# Fitting a helical minibinder to an Arm DNA-binding domain protein

A surface that mixes nonpolar side chains with charged ones poses a chemical problem: a binder must shield the oily groups from water without stranding any charges. The target here, an Arm DNA-binding domain-containing protein from Alistipes, presented such a surface.

Target sequence: MRSTFKVLFYLKKDKHKVQPVVPVMGRITVNGTISQFSAKLSVPPHLWEVKGGRAKGKSLEADRINRYLDNIRIQIGKHYQSICDRDGYVSADKVKNAYLGFSKRYKLLLELCDEFCKEYKNRIDVDRTIHSLFRYQTLRRDLSLLSVRTIKSRIYPLWNWISLLQRSLPPI

The starting design was a 70-residue minibinder with two helices: SRIQDMIDEMKKEYIQNQKGLDYLEKLREKDDDEDDEELDELIDSLKEEIDFIIMILMILMPMKAWLENN

Modelled complex:
Amino acid sequence: MRSTFKVLFYLKKDKHKVQPVVPVMGRITVNGTISQFSAKLSVPPHLWEVKGGRAKGKSLEADRINRYLDNIRIQIGKHYQSICDRDGYVSADKVKNAYLGFSKRYKLLLELCDEFCKEYKNRIDVDRTIHSLFRYQTLRRDLSLLSVRTIKSRIYPLWNWISLLQRSLPPI
Amino acid sequence: SRIQDMIDEMKKEYIQNQKGLDYLEKLREKDDDEDDEELDELIDSLKEEIDFIIMILMILMPMKAWLENN
């Protein structure tokens, strides 16, 4: 059975000419089914290439936009393949729901890191244990700026100060 | 707390994914066809999911423990 799978990005329909940035939407197409989602990104319309579904040019901003969209495309592709392999059938809605579950967990992690850094600062004398706070703040910044693969490579070598976590992991 | 809720959910997913990985690796051992690319991709995909869950737990569990002690 031949499967079709496509991810396109497009600007949300423009109701006004003078918006400086416009939201980007994603469209997942699987075997004739279609599902749409917000890419959680807004771009200036003059930077957008409609035919390619990406930012045009070589500016730093265009590069950031295109890497963000490429990462979404990769993550959706992983969910599509996983569903195909497990279920024997796949739809655009199943792929979207799997992707949104992953994205929701990552966003929640970022929120919890922010909350912890604030609470840590409020409870700890800045002069006493600033090194641990600095490491958590650096982790939070890296989570927002870097790919998951890069973050893993930074966390695993630094876990000496997280060594108590290993005792708390579930057996098996 | 929201941290504990996410920790509990990730622990459940870790256990289920680890059971799934154990099953697939046993299936791989029984498979006389050493070039089963689809099974190998399923195994690798599940390992990536487990690694992501471990990363989340390694970040959140020390935070939770600190908050409880302070």

All structures and binding effects described here were computed, not measured. At each step, a script made substitutions in the parent sequence, meaning the best design up to that point.

## Step 1: M6F/K11L

Binder M6 lay against target R105, L108, L109 and L112, while K11 grazed target S168. The pair was predicted to bind better and was carried forward. F6 kept the same neighbours, and L11 made no lasting contact. The ring probably filled the leucine-rich patch more fully, although neither substitution was tested alone.

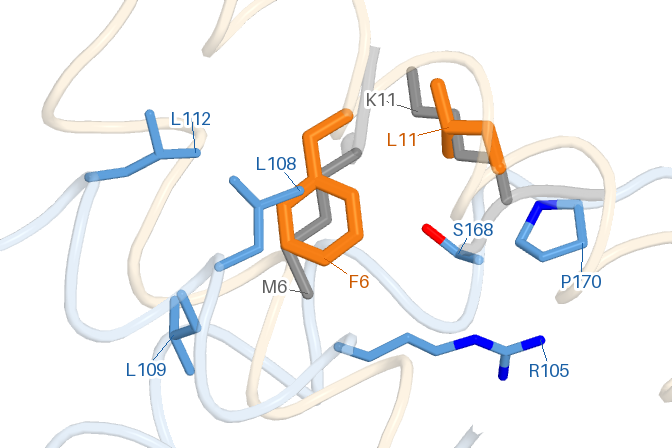
M6F/K11L near target R105, L108, L109, L112 and S168, with old side chains gray, new ones orange and target residues blue. Throughout, dashed lines are the polar contacts of just the one model drawn; a bond that most other predictions lack is treated as absent in the text.

## Step 2: K12E/M58A

Binder K12 had no stable partner, and M58 rested on target W159. Predicted binding improved, so both substitutions were kept. E12 remained unengaged, A58 met target L165, and binder D36 gained a salt bridge to target K12. The smaller side chain may have eased the fit, or the charge reversal may have suited this basic target.

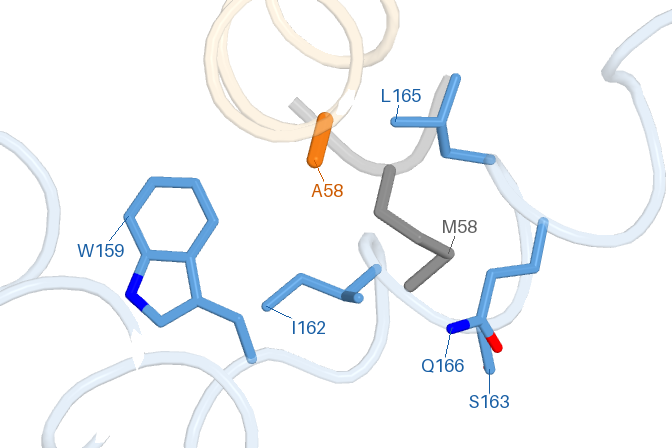
M58A beside target W159, I162, L165 and Q166.

## Step 3: F52W

Binder F52 nestled among target F102, R105 and Y106. With tryptophan there, the design was expected to be a far weaker binder and was dropped. No reliable bound arrangement emerged, so crowding by the larger ring was only a plausible explanation.

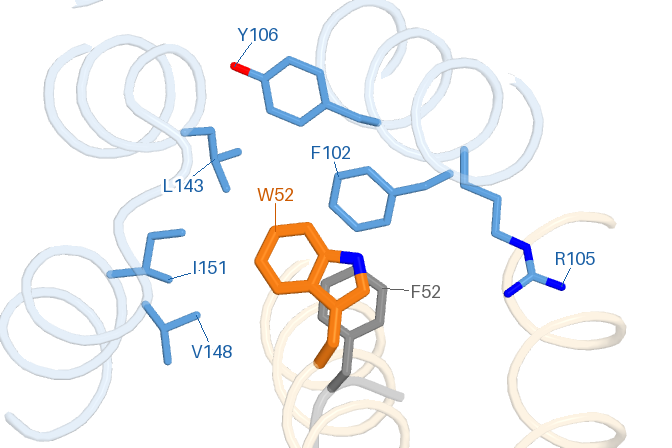
F52W with target F102, R105, Y106 and I151.

## Step 4: N17R

Binder N17 made only glancing contact with target K40. Predicted binding fell sharply, and the parent sequence stood. R17 sat close to target R105, the binder shifted, and its Y23 lost hydrogen bonds to the target backbone at K12 and D14. Repulsion between the two arginines was the likely cause.

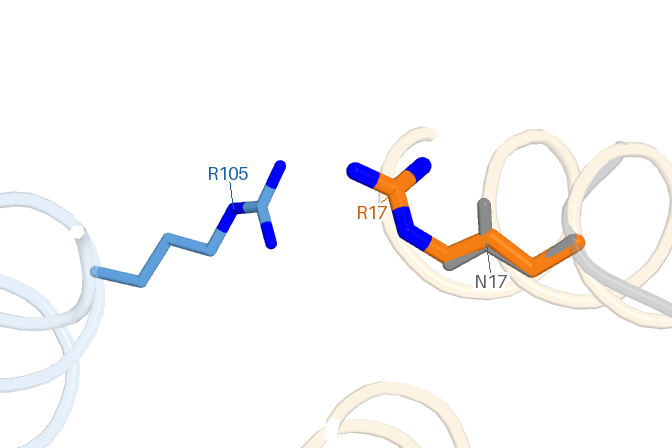
N17R near target R105, with the old binder overlaid on the new pose.

## Step 5: R2Y/F6Y

Binder R2 formed salt bridges with target E111 and E115 and touched L112, while F6 covered the leucine patch. This variant was predicted to bind far worse and was discarded. It could not be placed on the target with confidence. Losing the ion pairs or burying a hydroxyl among leucines could each have been responsible.

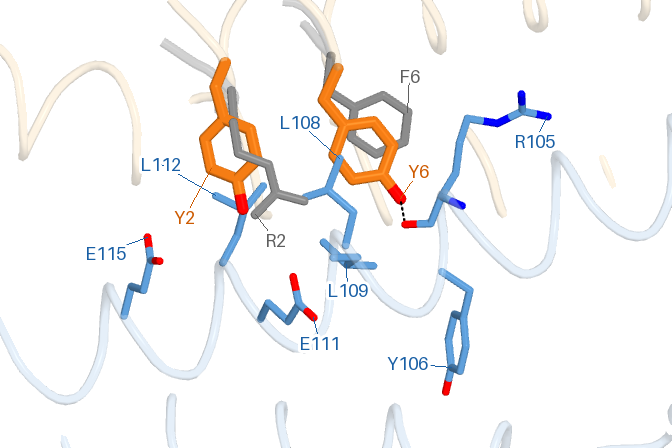
R2Y/F6Y facing target L108, L109, E111, L112 and E115.

## Step 6: F6I/N70Q

Binder F6 contacted target R105 and the leucines, whereas the terminal N70 brushed target R123. A large reduction in predicted binding left the parent sequence in place. The modelled complex was too uncertain to interpret. Branched isoleucine may have fitted less well than methionine or phenylalanine, but N70Q could not be excluded.

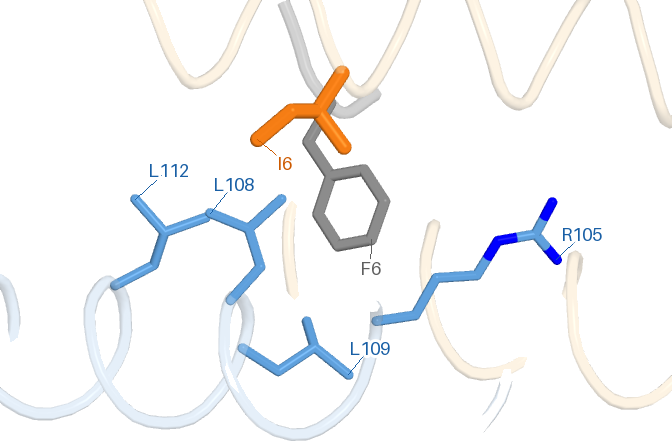
F6I among target R105, L108, L109 and L112.

## Step 7: G20D

Binder G20, in the first helix, had no persistent contact with the target. The aspartate variant was predicted to bind far better and became the parent sequence. D20 hydrogen-bonded to target S38, binder Q16 reached target K40, and binder E9 paired with target R105. The new hydrogen bond probably helped, and replacing flexible glycine may also have steadied the helix.

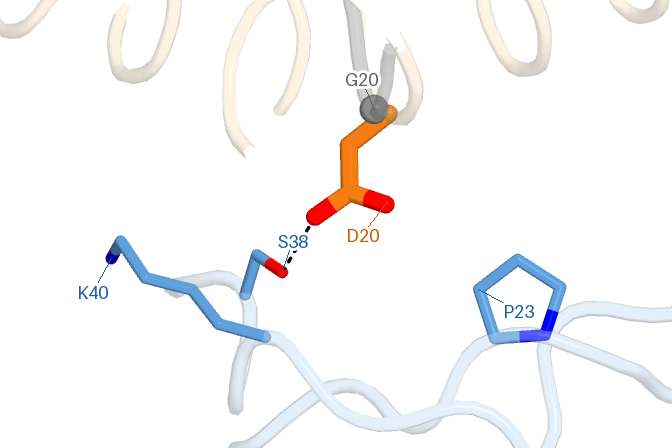
G20D near target P23, S38 and K40.

## Step 8: L24E

Binder L24 leaned on M25 in a target strand. Glutamate greatly reduced predicted binding and was not kept. E24 only skimmed target K12, P23 and M25, and binder Y23 lost its hydrogen bond to the backbone of target D14. A carboxylate, costly to remove from water, was presumably a poor cover for methionine.

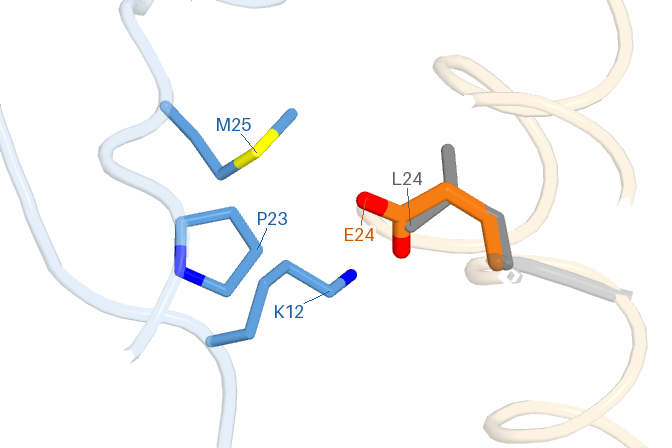
L24E near target K12, P23 and M25, with the old binder overlaid on the new pose.

## Step 9: D51E

Binder D51, in the second helix, lacked a regular target partner. Predicted binding was essentially unchanged, and the parent sequence stayed. E51 found no partner either, consistent with a position indifferent to the length of its acid.

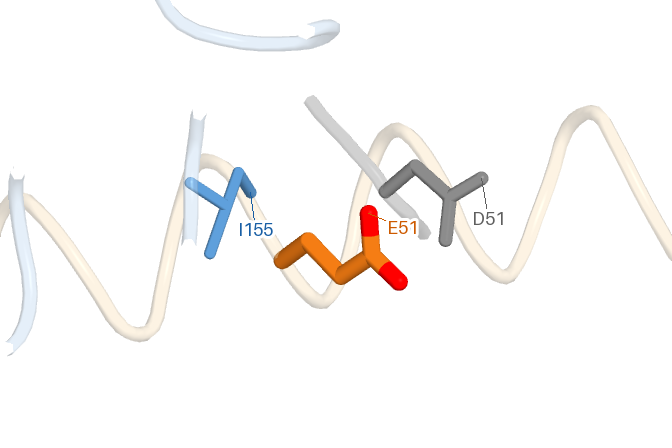
D51E beside target I155.

## Step 10: R2I/Q18N/E38D/F52S

Binder R2 paired with target E111 and E115, and Q18 touched target I172. Binder E38 engaged target R27 and Q36, while F52 sat against target F102, R105 and Y106. The combination was expected to be a weaker binder and was set aside.

D38 kept the salt bridge to target R27 and added a hydrogen bond to Q36. However, I2 could form no ion pairs, N18 lost contact, and S52 offered only a hydrogen bond to target Y106. The losses at positions 2 and 52 were plausible causes, though neither was isolated.

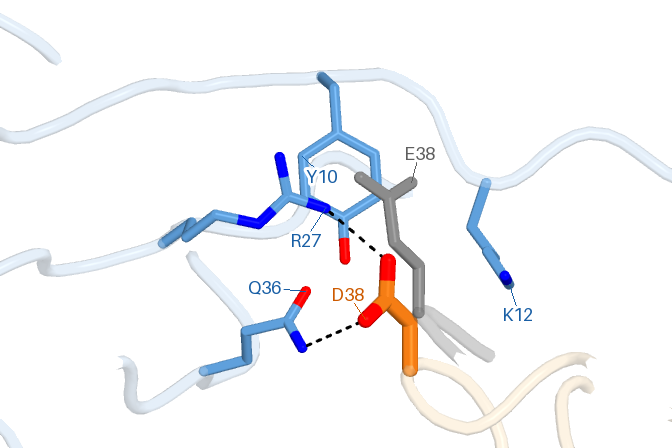
E38D with target Y10, K12, R27 and Q36.

## Step 11: E49Q/D51E

Binder E49 formed a salt bridge with target K40 and lay against L100 and F102, while binder D51 was unengaged. The variant was predicted to bind about as well as the parent sequence, which was retained. Q49 kept the nonpolar contacts and hydrogen-bonded to target K40, and E51 paired with target K152. One salt bridge may have offset the loss of another.

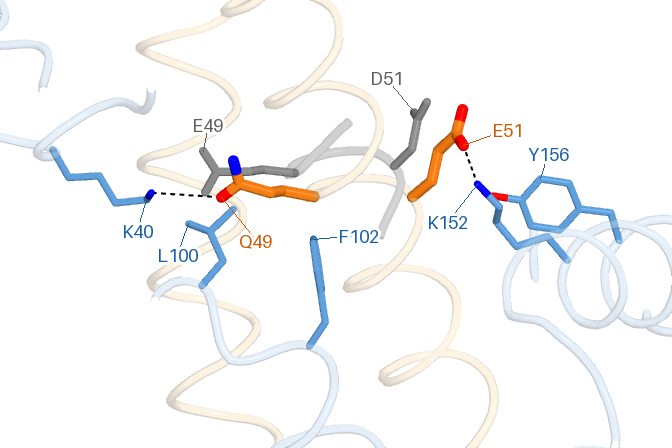
E49Q/D51E near target K40, L100, F102 and K152.

## Step 12: L42F

Binder L42 covered target M25, Q36 and F37. Phenylalanine made little difference to predicted binding and was not adopted. F42 touched the same residues, while binder L24 slipped off target M25. This strand surface seemed to accept extra bulk without rewarding it.

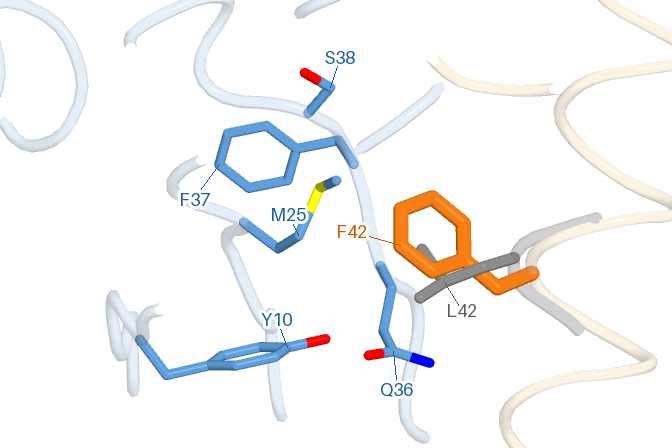
L42F over target M25, Q36 and F37, with the old binder overlaid on the new pose.

## Step 13: Q4E/L11K/Q18K/I54Y

Binder Q4 and L11 had no lasting contacts, Q18 touched target I172, and I54 met target Q166. Together the substitutions improved predicted binding and entered the parent sequence, returning position 11 to lysine. Of the new residues, only Y54 engaged the target, at W159, while binder I59 gained contact with target I162. Contact between the aromatic rings may have helped, but no single substitution could be credited.

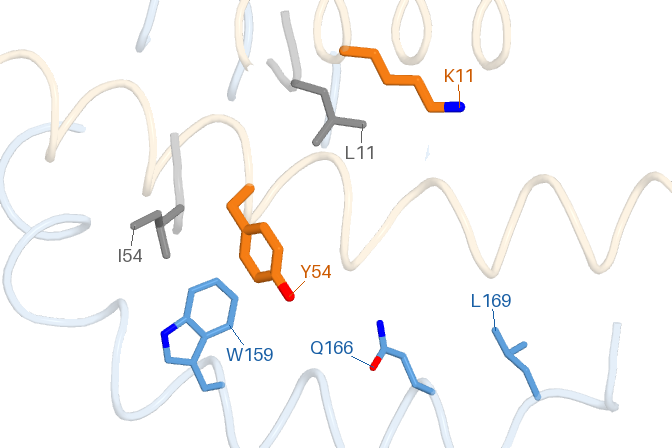
I54Y and L11K with target W159, Q166 and L169.

## Step 14: Q16M

Binder Q16 ran alongside target K40. With methionine, predicted binding stayed level, so glutamine remained. M16 made the same contact, suggesting that the amide was not essential.

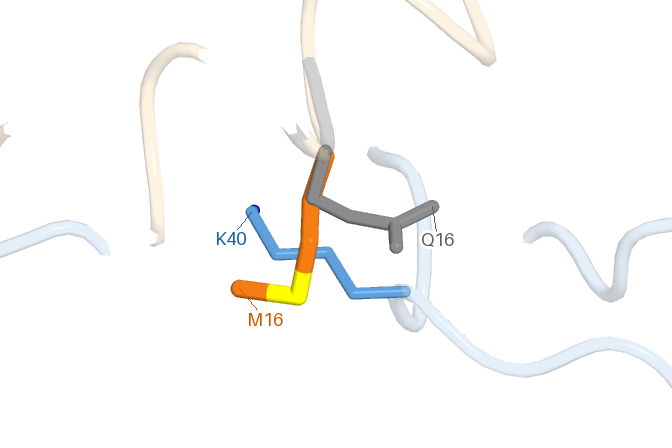
Q16M beside target K40.

## Step 15: L39A

Binder L39 scarcely reached target K12. Trimming it left predicted binding about the same, and the parent sequence held. The contact from A39 was similarly marginal, so the leucine had probably contributed little.

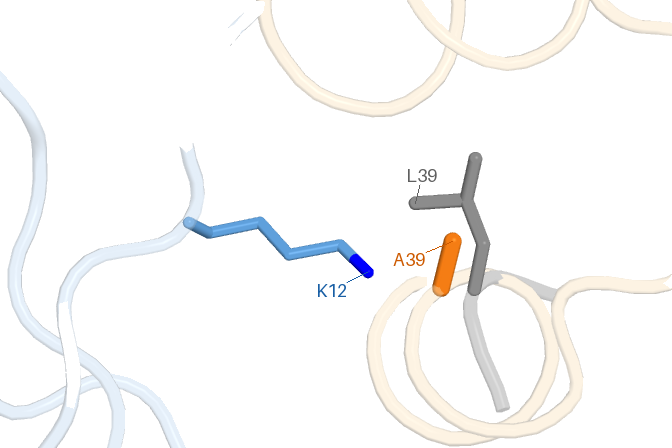
L39A near target K12.

## Step 16: Q16W/L42I

Binder Q16 touched target K40, and L42 spanned target M25, Q36 and F37. The design was expected to be neither a stronger nor a weaker binder and was not carried forward. W16 added contact with target L41, whereas I42 lost target F37. Either the effects cancelled or, as the other variants suggested, both positions were tolerant.

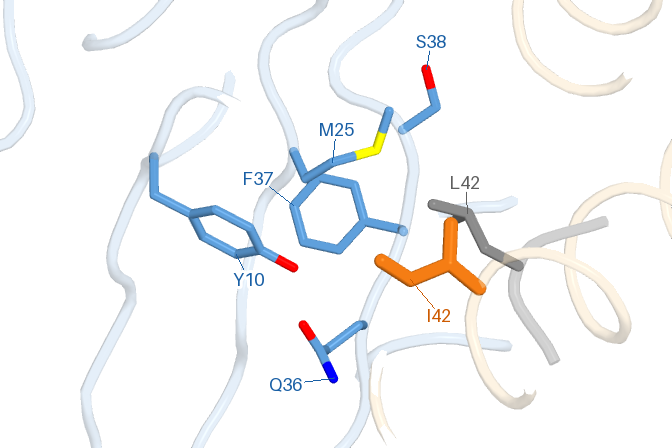
L42I over target M25, Q36 and F37.

## Step 17: F52W/N69V

Binder F52 now contacted target F102, R105, Y106 and I151, while N69 grazed target I172. Predicted binding was reduced, and both substitutions were dropped. W52 retained only target F102 and Y106, and V69 had no stable contact. Together with step 3, this suggested that tryptophan fitted the site less well than phenylalanine.

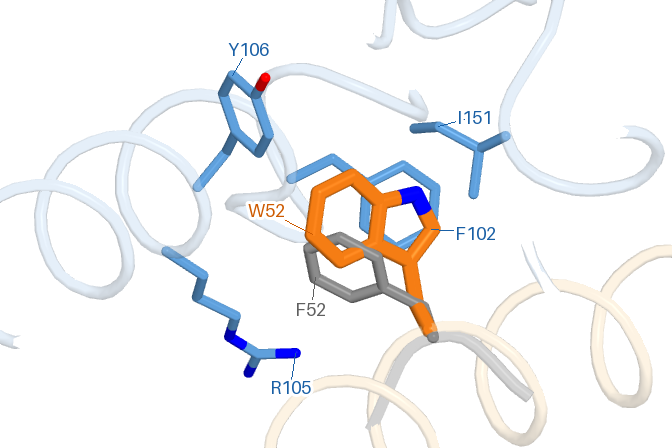
F52W among target F102, R105, Y106 and I151.

## Step 18: D51T/Y54G

Binder D51 by now rested on target I155, and Y54 on target W159. No appreciable change in predicted binding followed, and the parent sequence was kept. T51 preserved its contact, while G54 hardly reached target W159, which binder A58 now touched. That contact may have compensated, but the result cautioned against attributing step 13 to tyrosine alone.

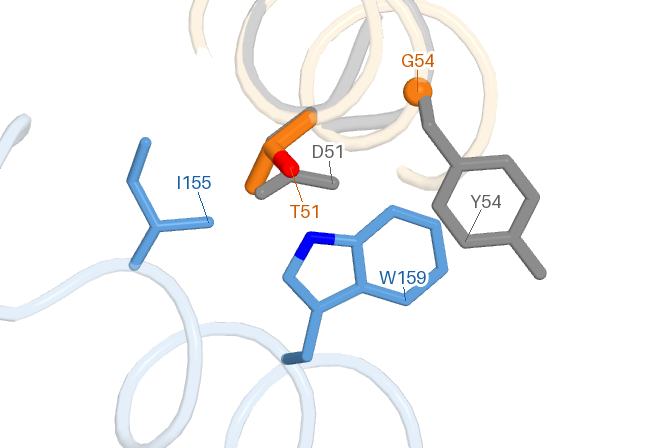
D51T/Y54G beside target I155 and W159.

## The final design

The best design came from step 13 and was predicted to bind far better than the start, with a confidently modelled interface. It carried Q4E/M6F/K12E/Q18K/G20D/I54Y/M58A.

Final sequence: SRIEDFIDEMKEEYIQNKKDLDYLEKLREKDDDEDDEELDELIDSLKEEIDFIYMILAILMPMKAWLENN

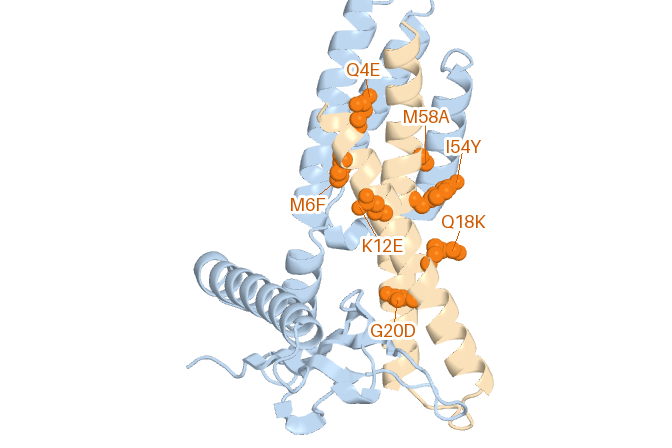
The final complex, with the target pale blue, the binder pale orange and side chains that differ from the start as orange spheres.

## What this target wants from a binder

The predictions favored well-fitted nonpolar side chains: phenylalanine at binder position 6 on the leucine patch, phenylalanine at 52 against target F102 and Y106, and leucine at 24 on target M25. Binder I59, L60, M63, W66 and L67 extended this surface across target L109, L112, F116 and Y120, although they were never varied.

Around these contacts, the predictions favored complementary polar groups, most clearly aspartate at 20 beside target S38. Binder R2 paired with target E111 and E115, while binder E9 and E13 met target R105. Binder positions 16, 39, 42, 49, 51 and 54 tolerated the replacements tried.

The changes to avoid, by prediction, were arginine at 17 near target R105, glutamate at 24 and tryptophan at 52. Removing binder R2, placing tyrosine or isoleucine at 6, and placing serine at 52 were also disfavored, though each was tested only in combination.